# Changing an antibody Fv against LYR motif-containing protein 9

The target is LYR motif-containing protein 9 from Danio rerio.

Target sequence: MSPVAGAKFVRTPLQLYRYLLRCCRLLPSEAMQKHYQHAIRQSYNSHVDEDDPQRIQMIIQRAISDADWILNKYTKKK

Starting Fv, with VH and VL each numbered sequentially: VH: QVQLVQSGAEVKKPGASVKVSCKASGYTFTNYFMHWVRQAPGQGLEWMGYIDLMDDDTKYNEKFKGKATMTSDTSASTAYMELSSLRSDDTAVYYCARAAPLTPGLLEYWGQGTTVTVSS VL: DIVMTQSPSTLSASVGDRVTITCKASQSVSNYLAWYQQKPGKAPKLLISDYNLLQSGVPSRFSGSGSGTEFTLTISSLQPDDFATYFCQQDYSAPFTFGQGTKLEIK

The predicted pose of the binder on its target:
């Protein structure tokens, strides 16, 4: 399965949050989806007071890259 | 609270094997990667590999293929690392470490370490 | 394998000093750089992820900077609790390699 389209349009923390939740729907089991949904909510809440625009963009870039890696790992298995 | 408790120190002779345990508590064991890291006396940290406890997938540092075997017992919330054909240069402290939930290579929580001494 | 090289290997400093530790990667690791602190006989402790993101409970006198292949850890005003060995690690691609370490000693 591929990541959700529209990654290049993610510019804000809320857009990232919604994007990552859409990515979770591609994970192969309900247990896995629930785990990553919880992890994403925890990460969003822990960064809510970040206000440096450069730092925010770096968090976004890494989060998208990590999501791609995770999705690829669990959706490419035979 | 997350806790990783490792088995006690081991003294072994060359040629023997050892199995180090890492018991996890305070979180859902099968939802995270578990890594193993080695530190020889007076030396730095060496990444040995991970086991993805969600699917038992393993990745080894090429240096430790054939030396180390990583396994788990889900019912006991325990990860294991076995070292075979021990040599004196396998003397080290061995750590288990749990990855962060969204970043598989980032080592967020560490066990206390298990000293393995290999001597004649 | 991505080789991580730290400098200096040993650093002597006094309480109150500003110190920097450098970590160089043999190829770009993007933002995937972590710093760990280790005291004698103890497990490493994660201080910084994403090259400059402080972990919860880490004092603000610690900071990280850099990009791609060169990164620094800075302690702005050294405290007695900060004398330890520091390791960088790339978590960009397996094997997730560490630098050789920097021992920070009291002068």
């Amino acid at each position: 399965m591929s990541p959700v389209a529209g990654a290049k349009f993610v510019r804000t923390p809320l857009q990232l949050y919604r994007y990552l939740l859409r990515c979770c729907r591609l994970l192969p089991s309900e247990a896995m989806q629930k785990h990553y949904q919880h992890a994403i909510r925890q990460s969003y809440n822990s960064h809510v007071d970040e206000d440096d625009p450069q730092r925010i963009q770096m968090i976004i870039q890494r989060a998208i890259s990590d999501a791609d890696w995770i999705l690829n790992k669990y959706t490419k298995k035979k | 609270q997350v806790q990783l408790v490792q088995s006690g120190a081991e003294v072994k002779k060359p040629g023997a094997s050892v199995k180090v345990s890492c018991k996890a508590s305070g979180y859902t064991f099968t939802n995270y990667f578990m890594h193993w890291v080695r530190q020889a006396p007076g030396q730095g940290l060496e990444w040995m590999g991970y086991i993805d406890l969600m699917d038992d997938d393993t990745k080894y540092n090429e240096k430790f293929k054939g030396k180390a075997t990583m396994t788990s017992d889900t019912s006991a919330s325990t990860a294991y690392m076995e070292l075979s054909s021990l040599r004196s240069d396998d003397t080290a402290v061995y750590y288990c470490a749990r990855a962060a939930p969204l970043t598989p290579g980032l080592l967020e929580y560490w066990g206390q370490g298990t000293t393995v001494t290999v001597s004649s | 394998d991505i080789v991580m090289t730290q400098s200096p290997s040993t650093l002597s400093a006094s309480v109150g000093d500003r110190v920097t530790i450098t970590c160089k990667a043999s190829q770009s690791v993007s933002n995937y750089l972590a710093w760990y602190q280790q005291k004698p006989g103890k497990a490493p402790k994660l201080l910084i992820s994403d090259y400059n993101l402080l972990q919860s409970g880490v004092p603000s006198r610690f900071s990280g900077s850099g990009s791609g292949t060169e990164f620094t850890l800075t302690i702005s005003s050294l405290q007695p609790d900060d004398f330890a060995t520091y390791f960088c690690q790339q978590d960009y691609s397996a094997p997730f390699t560490f630098g050789q370490g920097t021992k920070l000693e009291i002068k």

Every structure here is predicted, and every statement about binding is computed from those structures rather than measured.

## Design 1: VH P101M and T103S

VH P101M and T103S, both in CDR-H3, make the modelled interaction far weaker. In the parent sequence, VH Pro101 rests against target Ala39, while VH Thr103 grazes target Arg62 and Asp66. The variant cannot be placed reliably on the target, so no new contacts explain the loss. Neither change is kept.

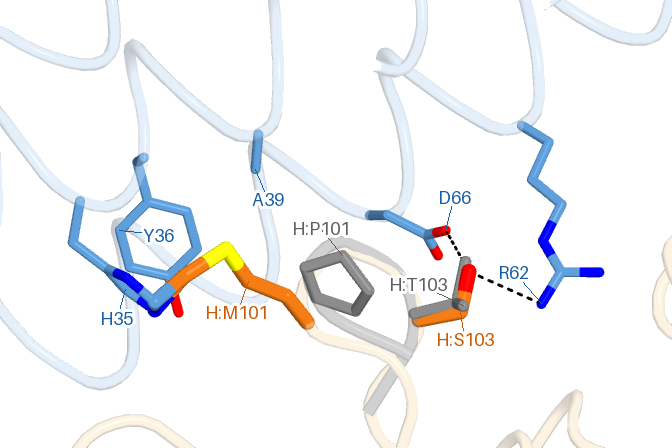
VH P101M and T103S near target His35, Tyr36, Ala39, Arg62 and Asp66, with old side chains gray, new ones orange and target residues blue. In every panel, a dashed line is a polar contact in that particular model; the text counts only contacts that most of the models share.

## Design 2: VH N31D, VL S30G and Y32R

With VH N31D plus VL S30G and Y32R, predicted binding is much weaker, and the parent sequence stays. Originally, VH Asn31 contacts target His35, VL Ser30 has no steady partner, and VL Tyr32 lies against target Arg62 while hydrogen-bonding to Asp66. The new arginine might repel target Arg62, but no dependable complex emerges to support this.

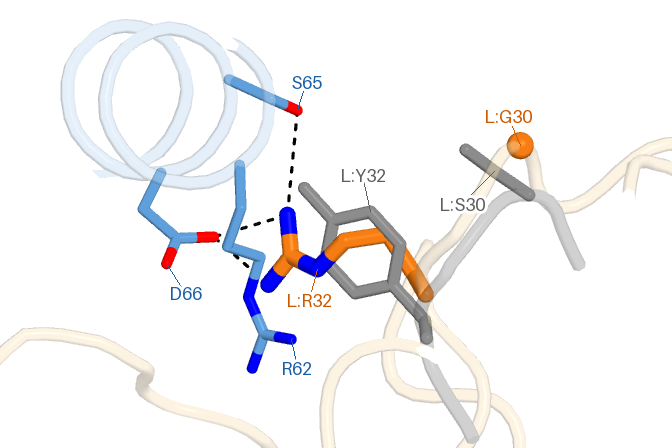
VL Y32R and S30G with target Arg62, Ser65 and Asp66.

## Design 3: VH D55Q, VL L53G

VH D55Q and VL L53G leave the modelled interaction about the same and are dropped. In CDR-H2, VH residue 55 trades a salt bridge to target Lys73 for packing against Tyr74. In CDR-L2, glycine gives up leucine's contact with target His47. A new salt bridge between VH Asp57 and target Lys77 may compensate.

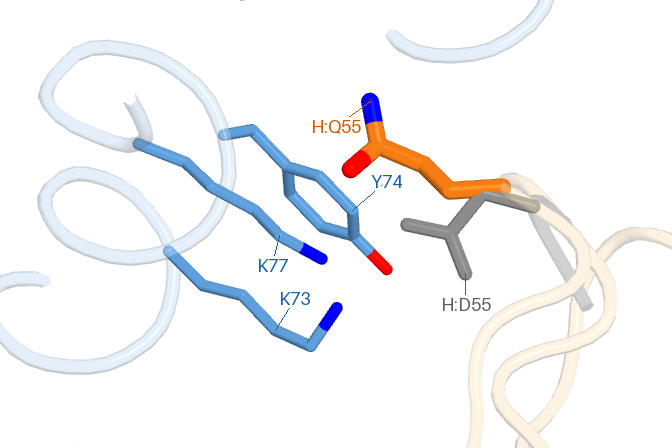
VH D55Q beside target Lys73, Tyr74 and Lys77.

## Design 4: VH P101M and G105R, VL N52S

Combining VH P101M and G105R with VL N52S strengthens the modelled interaction, giving a new parent sequence. VH Met101 retains proline's contact with target Ala39 and also reaches His35 and Tyr36. Where glycine had no stable contact, VH Arg105 forms a salt bridge with target Asp66, hydrogen-bonds to Ser65 and lies against Trp69.

These gains apparently outweigh the nearby like charge of target Arg62 and the loss of hydrogen bonds from VL Asn52 to target Arg55 and VL Tyr32 to target Asp66. No single change can take the credit.

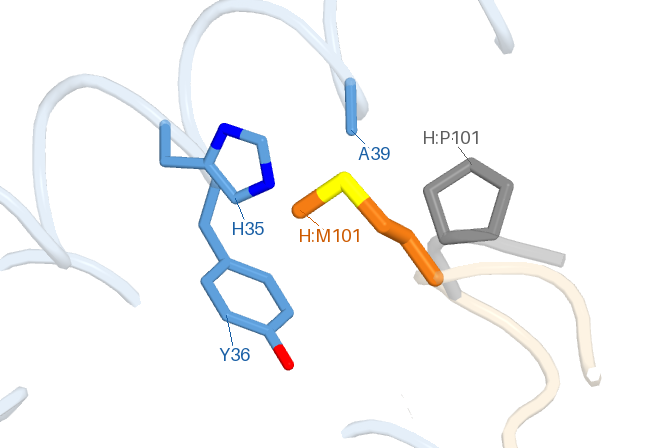
VH P101M with target His35, Tyr36 and Ala39.

## Design 5: VH F33V, VL D50Q

After VH F33V and VL D50Q, the predicted interaction weakens, so both are discarded. VH Phe33 in CDR-H1 lies against target Trp69 and Lys73, which the shorter valine no longer holds. VL Gln50 replaces a salt bridge to target Arg62 with a hydrogen bond to its backbone. Either loss could matter.

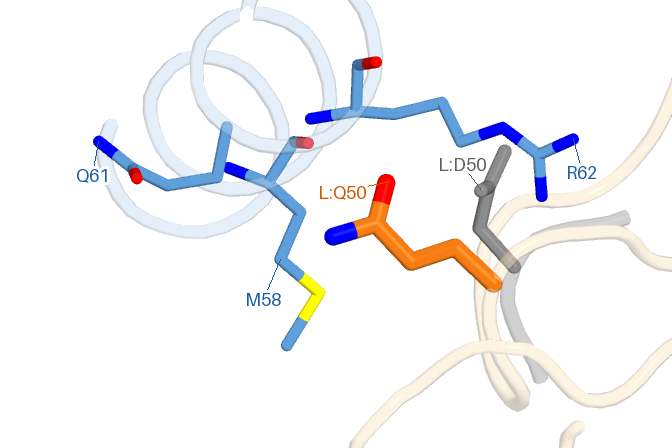
VL D50Q near target Met58, Gln61 and Arg62.

## Design 6: VH N31D and R105G

VH N31D and R105G greatly weaken the modelled interaction and are rejected. The first puts a charge where asparagine touched target His35. The second removes the side chain that engaged target Ser65, Asp66 and Trp69. The resulting complex is too uncertain to interpret, and since VH N31D also featured in design 2, both changes are suspect.

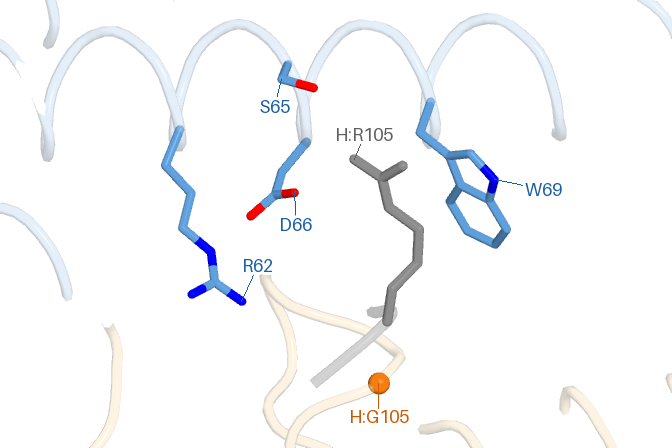
VH R105G with target Arg62, Ser65, Asp66 and Trp69.

## Design 7: VH D52W and D57Y

Introducing VH D52W and D57Y gives weaker predicted binding, and the parent sequence stands. Both aspartates formed salt bridges with target Lys73. VH Trp52 now spreads across target Met32, Tyr36, Ile70, Lys73 and Tyr74, and VH Tyr57 meets target Lys73 and Lys77. However, VH Phe33 loses target Lys73 and VH Met101 loses target Ala39, suggesting that the added bulk disturbs existing packing.

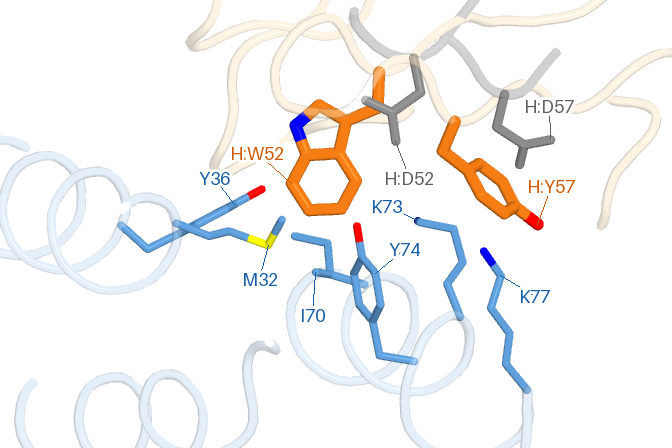
VH D52W and D57Y among target Met32, Tyr36, Ile70, Lys73, Tyr74 and Lys77.

## Design 8: VH M54K, VL L54Q and D91Y

VH M54K with VL L54Q and D91Y makes little difference to modelled binding, and none is retained. Lysine touches target Met32 as methionine did, while VL residue 54 is peripheral in either form. VL Tyr91 gives up a salt bridge to target Arg62, perhaps offset by new polar contacts such as VH Asp55 with target Lys78.

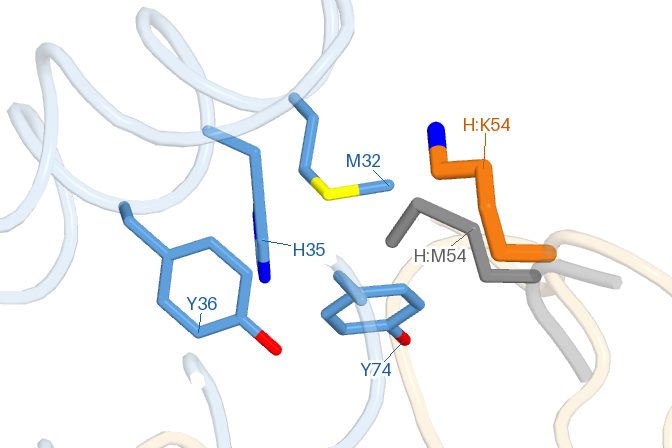
VH M54K near target Met32, His35, Tyr36 and Tyr74.

## Design 9: VH Y32H, VL L53W

With VH Y32H and VL L53W, the computed interaction holds level, and the parent sequence remains. Neither side chain at VH position 32 steadily engages the target. VL Trp53 keeps leucine's contacts with target Arg55 and Ile59 but exchanges Met58 for His47, apparently an even trade.

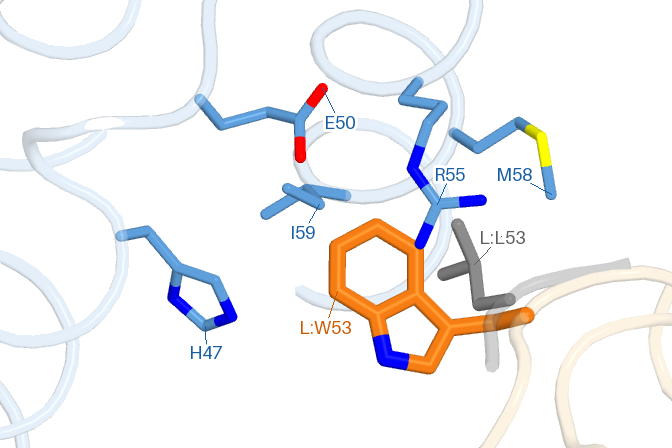
VL L53W with target His47, Glu50, Arg55, Met58 and Ile59.

## Design 10: VH M54H and M101N

VH M54H and M101N leave predicted strength essentially unchanged and are not adopted. Histidine preserves the contact with target Met32. VH Asn101 replaces packing against target His35, Tyr36 and Ala39 with a hydrogen bond to His35, suggesting that a polar contact can serve here too.

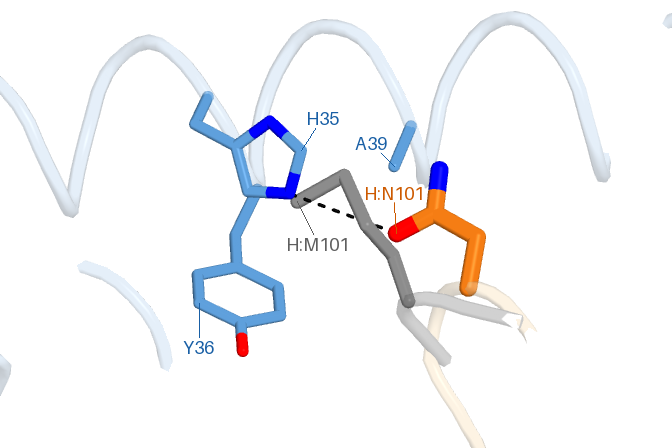
VH M101N beside target His35, Tyr36 and Ala39.

## Design 11: VH N31L and R105V, VL L54W

VH N31L and R105V with VL L54W produce a far weaker modelled interaction and are set aside. VH Leu31 still touches target His35, and VL Trp54 finds no steady partner. The clearest loss is at VH Val105, which is short and uncharged and lacks arginine's contacts with target Ser65, Asp66 and Trp69. It is the likeliest cause, although it is not tested alone.

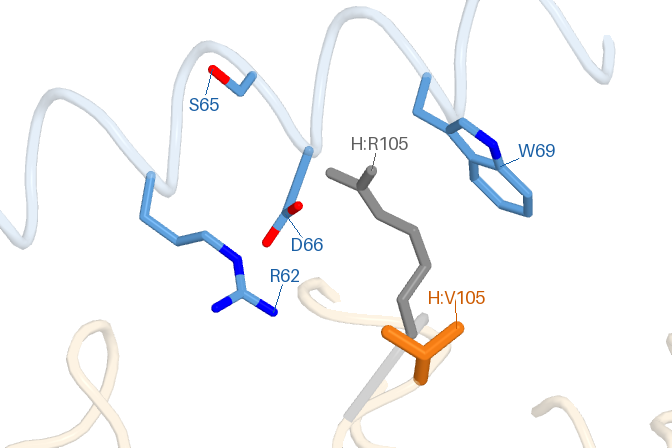
VH R105V near target Arg62, Ser65, Asp66 and Trp69.

## Design 12: VH F33Q and M54I

Following VH F33Q and M54I, modelled binding gets weaker, so neither goes forward. VH Gln33 keeps target Trp69 but loses Lys73, whereas VH Ile54 keeps target Met32 and adds Tyr74. Together with design 5, this suggests that an aromatic ring at VH position 33 suits the neighbouring tryptophan and the lysine's hydrocarbon stem.

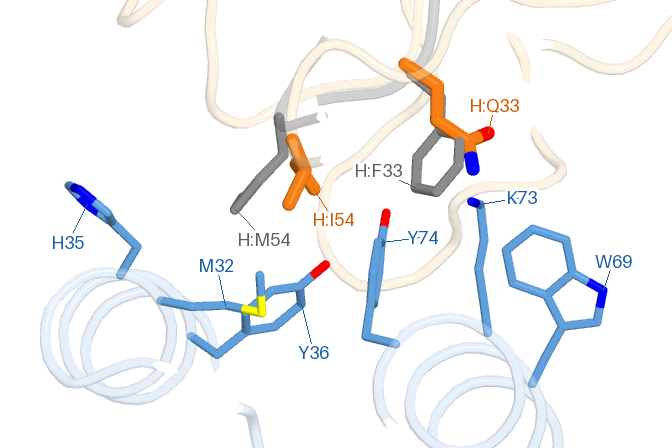
VH M54I and F33Q with target Met32, His35, Tyr36, Trp69, Lys73 and Tyr74.

## Design 13: VH D57E, L102F and R105K

VH D57E, L102F and R105K weaken the predicted interaction sharply and are discarded. VH Glu57 preserves the salt bridge to target Lys73. VH Phe102 adds target Leu20 and Ser43 to leucine's contacts with Tyr36, Ala39 and Ile40. VH Lys105 merely brushes target Arg62, losing arginine's network. Charge alone may not replace a flat, hydrogen-bonding guanidinium group, though the larger phenylalanine could also displace the loop.

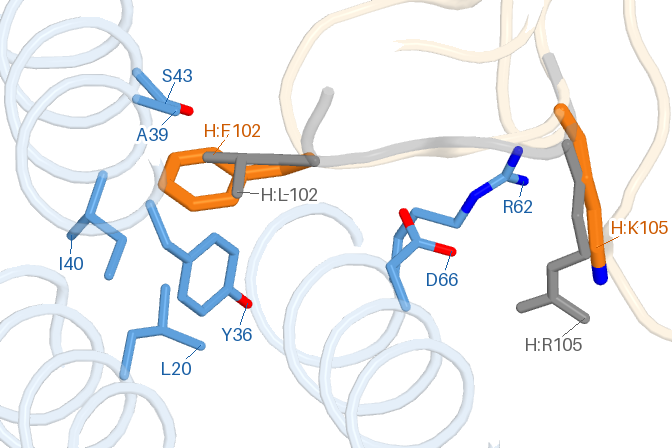
VH L102F and R105K among target Leu20, Tyr36, Ala39, Ile40, Ser43, Arg62 and Asp66.

## Design 14: VH D52K, VL D50Q and L53Y

VH D52K with VL D50Q and L53Y roughly matches the parent sequence in modelled strength and does not replace it. Salt bridges to target Lys73 disappear, as does the one from VL residue 50 to target Arg62. Instead, VH Lys52 hydrogen-bonds to the backbone of target Lys73, and VL Tyr53 to target His47. Those charge pairs therefore seem replaceable.

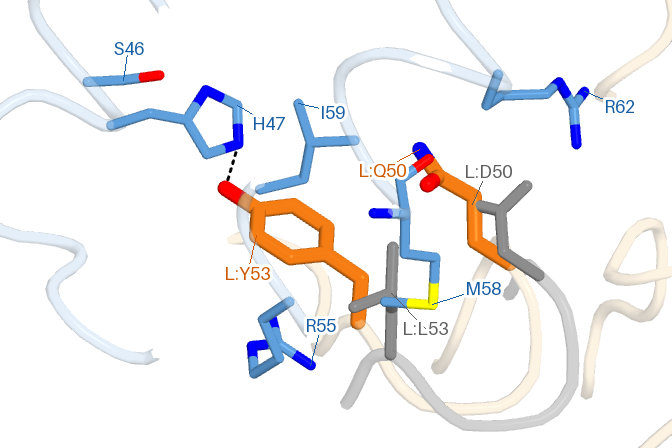
VL L53Y and D50Q with target Ser46, His47, Arg55, Met58, Ile59 and Arg62.

## Design 15: VH D52V and T103R

With VH D52V and T103R, the modelled interaction gets stronger, and both enter the parent sequence. The direct contacts do not explain why: valine gives up aspartate's bonds to target Lys73 and Tyr74, and arginine only skims target Asp66, where threonine packed. The benefit may be indirect, since VH Tyr50 now hydrogen-bonds to target Lys73, and VH Met54 and the VH Thr30 backbone engage target His35.

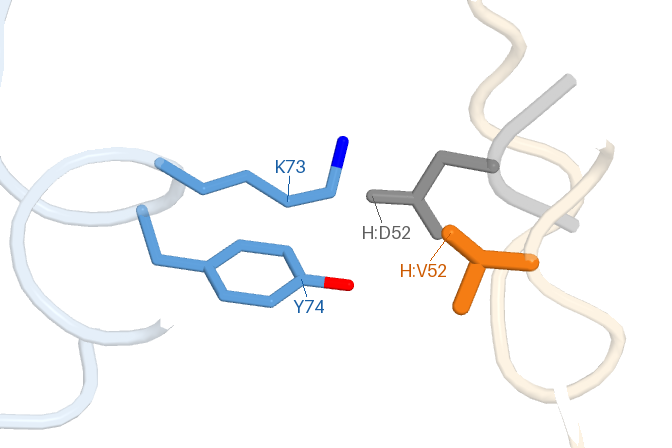
VH D52V beside target Lys73 and Tyr74.

## Design 16: VH M54Y and R103E

VH M54Y and R103E make predicted binding slightly stronger and are carried forward. VH Tyr54 maintains packing against target Met32 and His35 and adds a hydrogen bond to the backbone of Ala31. VH Glu103 places a negative charge near target Asp66, which could limit the gain.

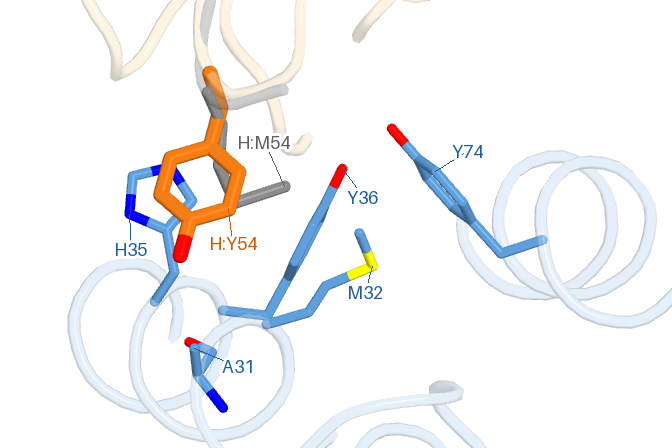
VH M54Y with target Ala31, Met32, His35, Tyr36 and Tyr74.

## Design 17: VH Y54F and E103S

VH Y54F and E103S yield a weaker modelled interaction and are not kept. Phenylalanine touches target Ala31, Met32 and His35 but lacks the hydroxyl for the backbone hydrogen bond. Serine removes the like charge near target Asp66. The missing hydroxyl is a plausible cause, but VH Ser103 also accompanied the loss in design 1.

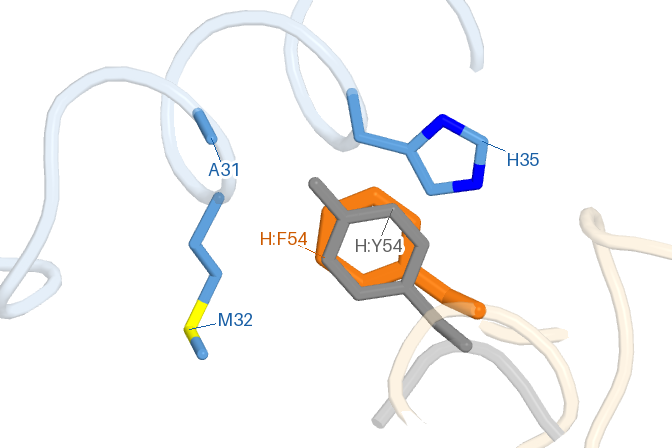
VH Y54F near target Ala31, Met32 and His35.

## What this target wants from a binder

Design 16 is the best overall, with a far stronger modelled interaction than the starting Fv. It carries VH D52V, M54Y, P101M, T103E and G105R, plus VL N52S.

Final sequence: VH: QVQLVQSGAEVKKPGASVKVSCKASGYTFTNYFMHWVRQAPGQGLEWMGYIVLYDDDTKYNEKFKGKATMTSDTSASTAYMELSSLRSDDTAVYYCARAAMLEPRLLEYWGQGTTVTVSS VL: DIVMTQSPSTLSASVGDRVTITCKASQSVSNYLAWYQQKPGKAPKLLISDYSLLQSGVPSRFSGSGSGTEFTLTISSLQPDDFATYFCQQDYSAPFTFGQGTKLEIK

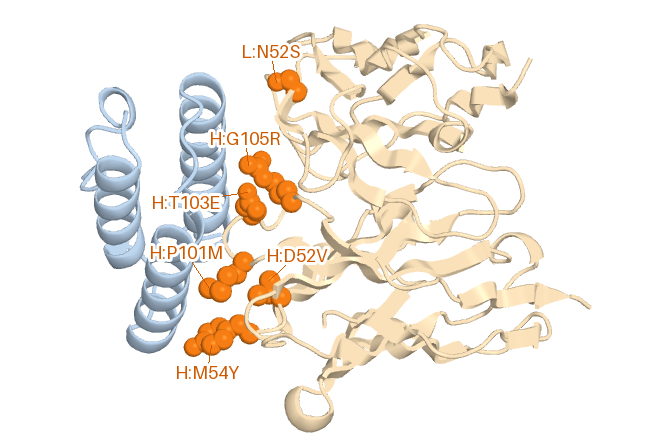
The final complex, with the target pale blue, the binder pale orange and side chains that differ from the start as orange spheres.

The predictions favor a CDR-H3 that engages both helical stretches of the site. Arginine at VH 105 meets target Ser65, Asp66 and Trp69, with VH Pro104 packing alongside. VH Met101 and Leu102 cover target His35, Tyr36, Ala39 and Ile40, although asparagine appears acceptable at VH 101.

Around that loop, they favor phenylalanine at VH 33 against target Trp69 and Lys73, a compact valine at VH 52, and tyrosine at VH 54 reaching the backbone of target Ala31. VL Tyr32, Asp50 and Asp91 surround target Arg62, but individual salt bridges there seem exchangeable, and VL 53 tolerates varied side chains.

The predictions argue against replacing VH Arg105, even with lysine, or removing the ring of VH Phe33. They also disfavor paired large aromatics at VH 52 and 57, and cast doubt on VH Asp31, Phe102 and Ser103. Because every design combines changes, each of these preferences remains an inference.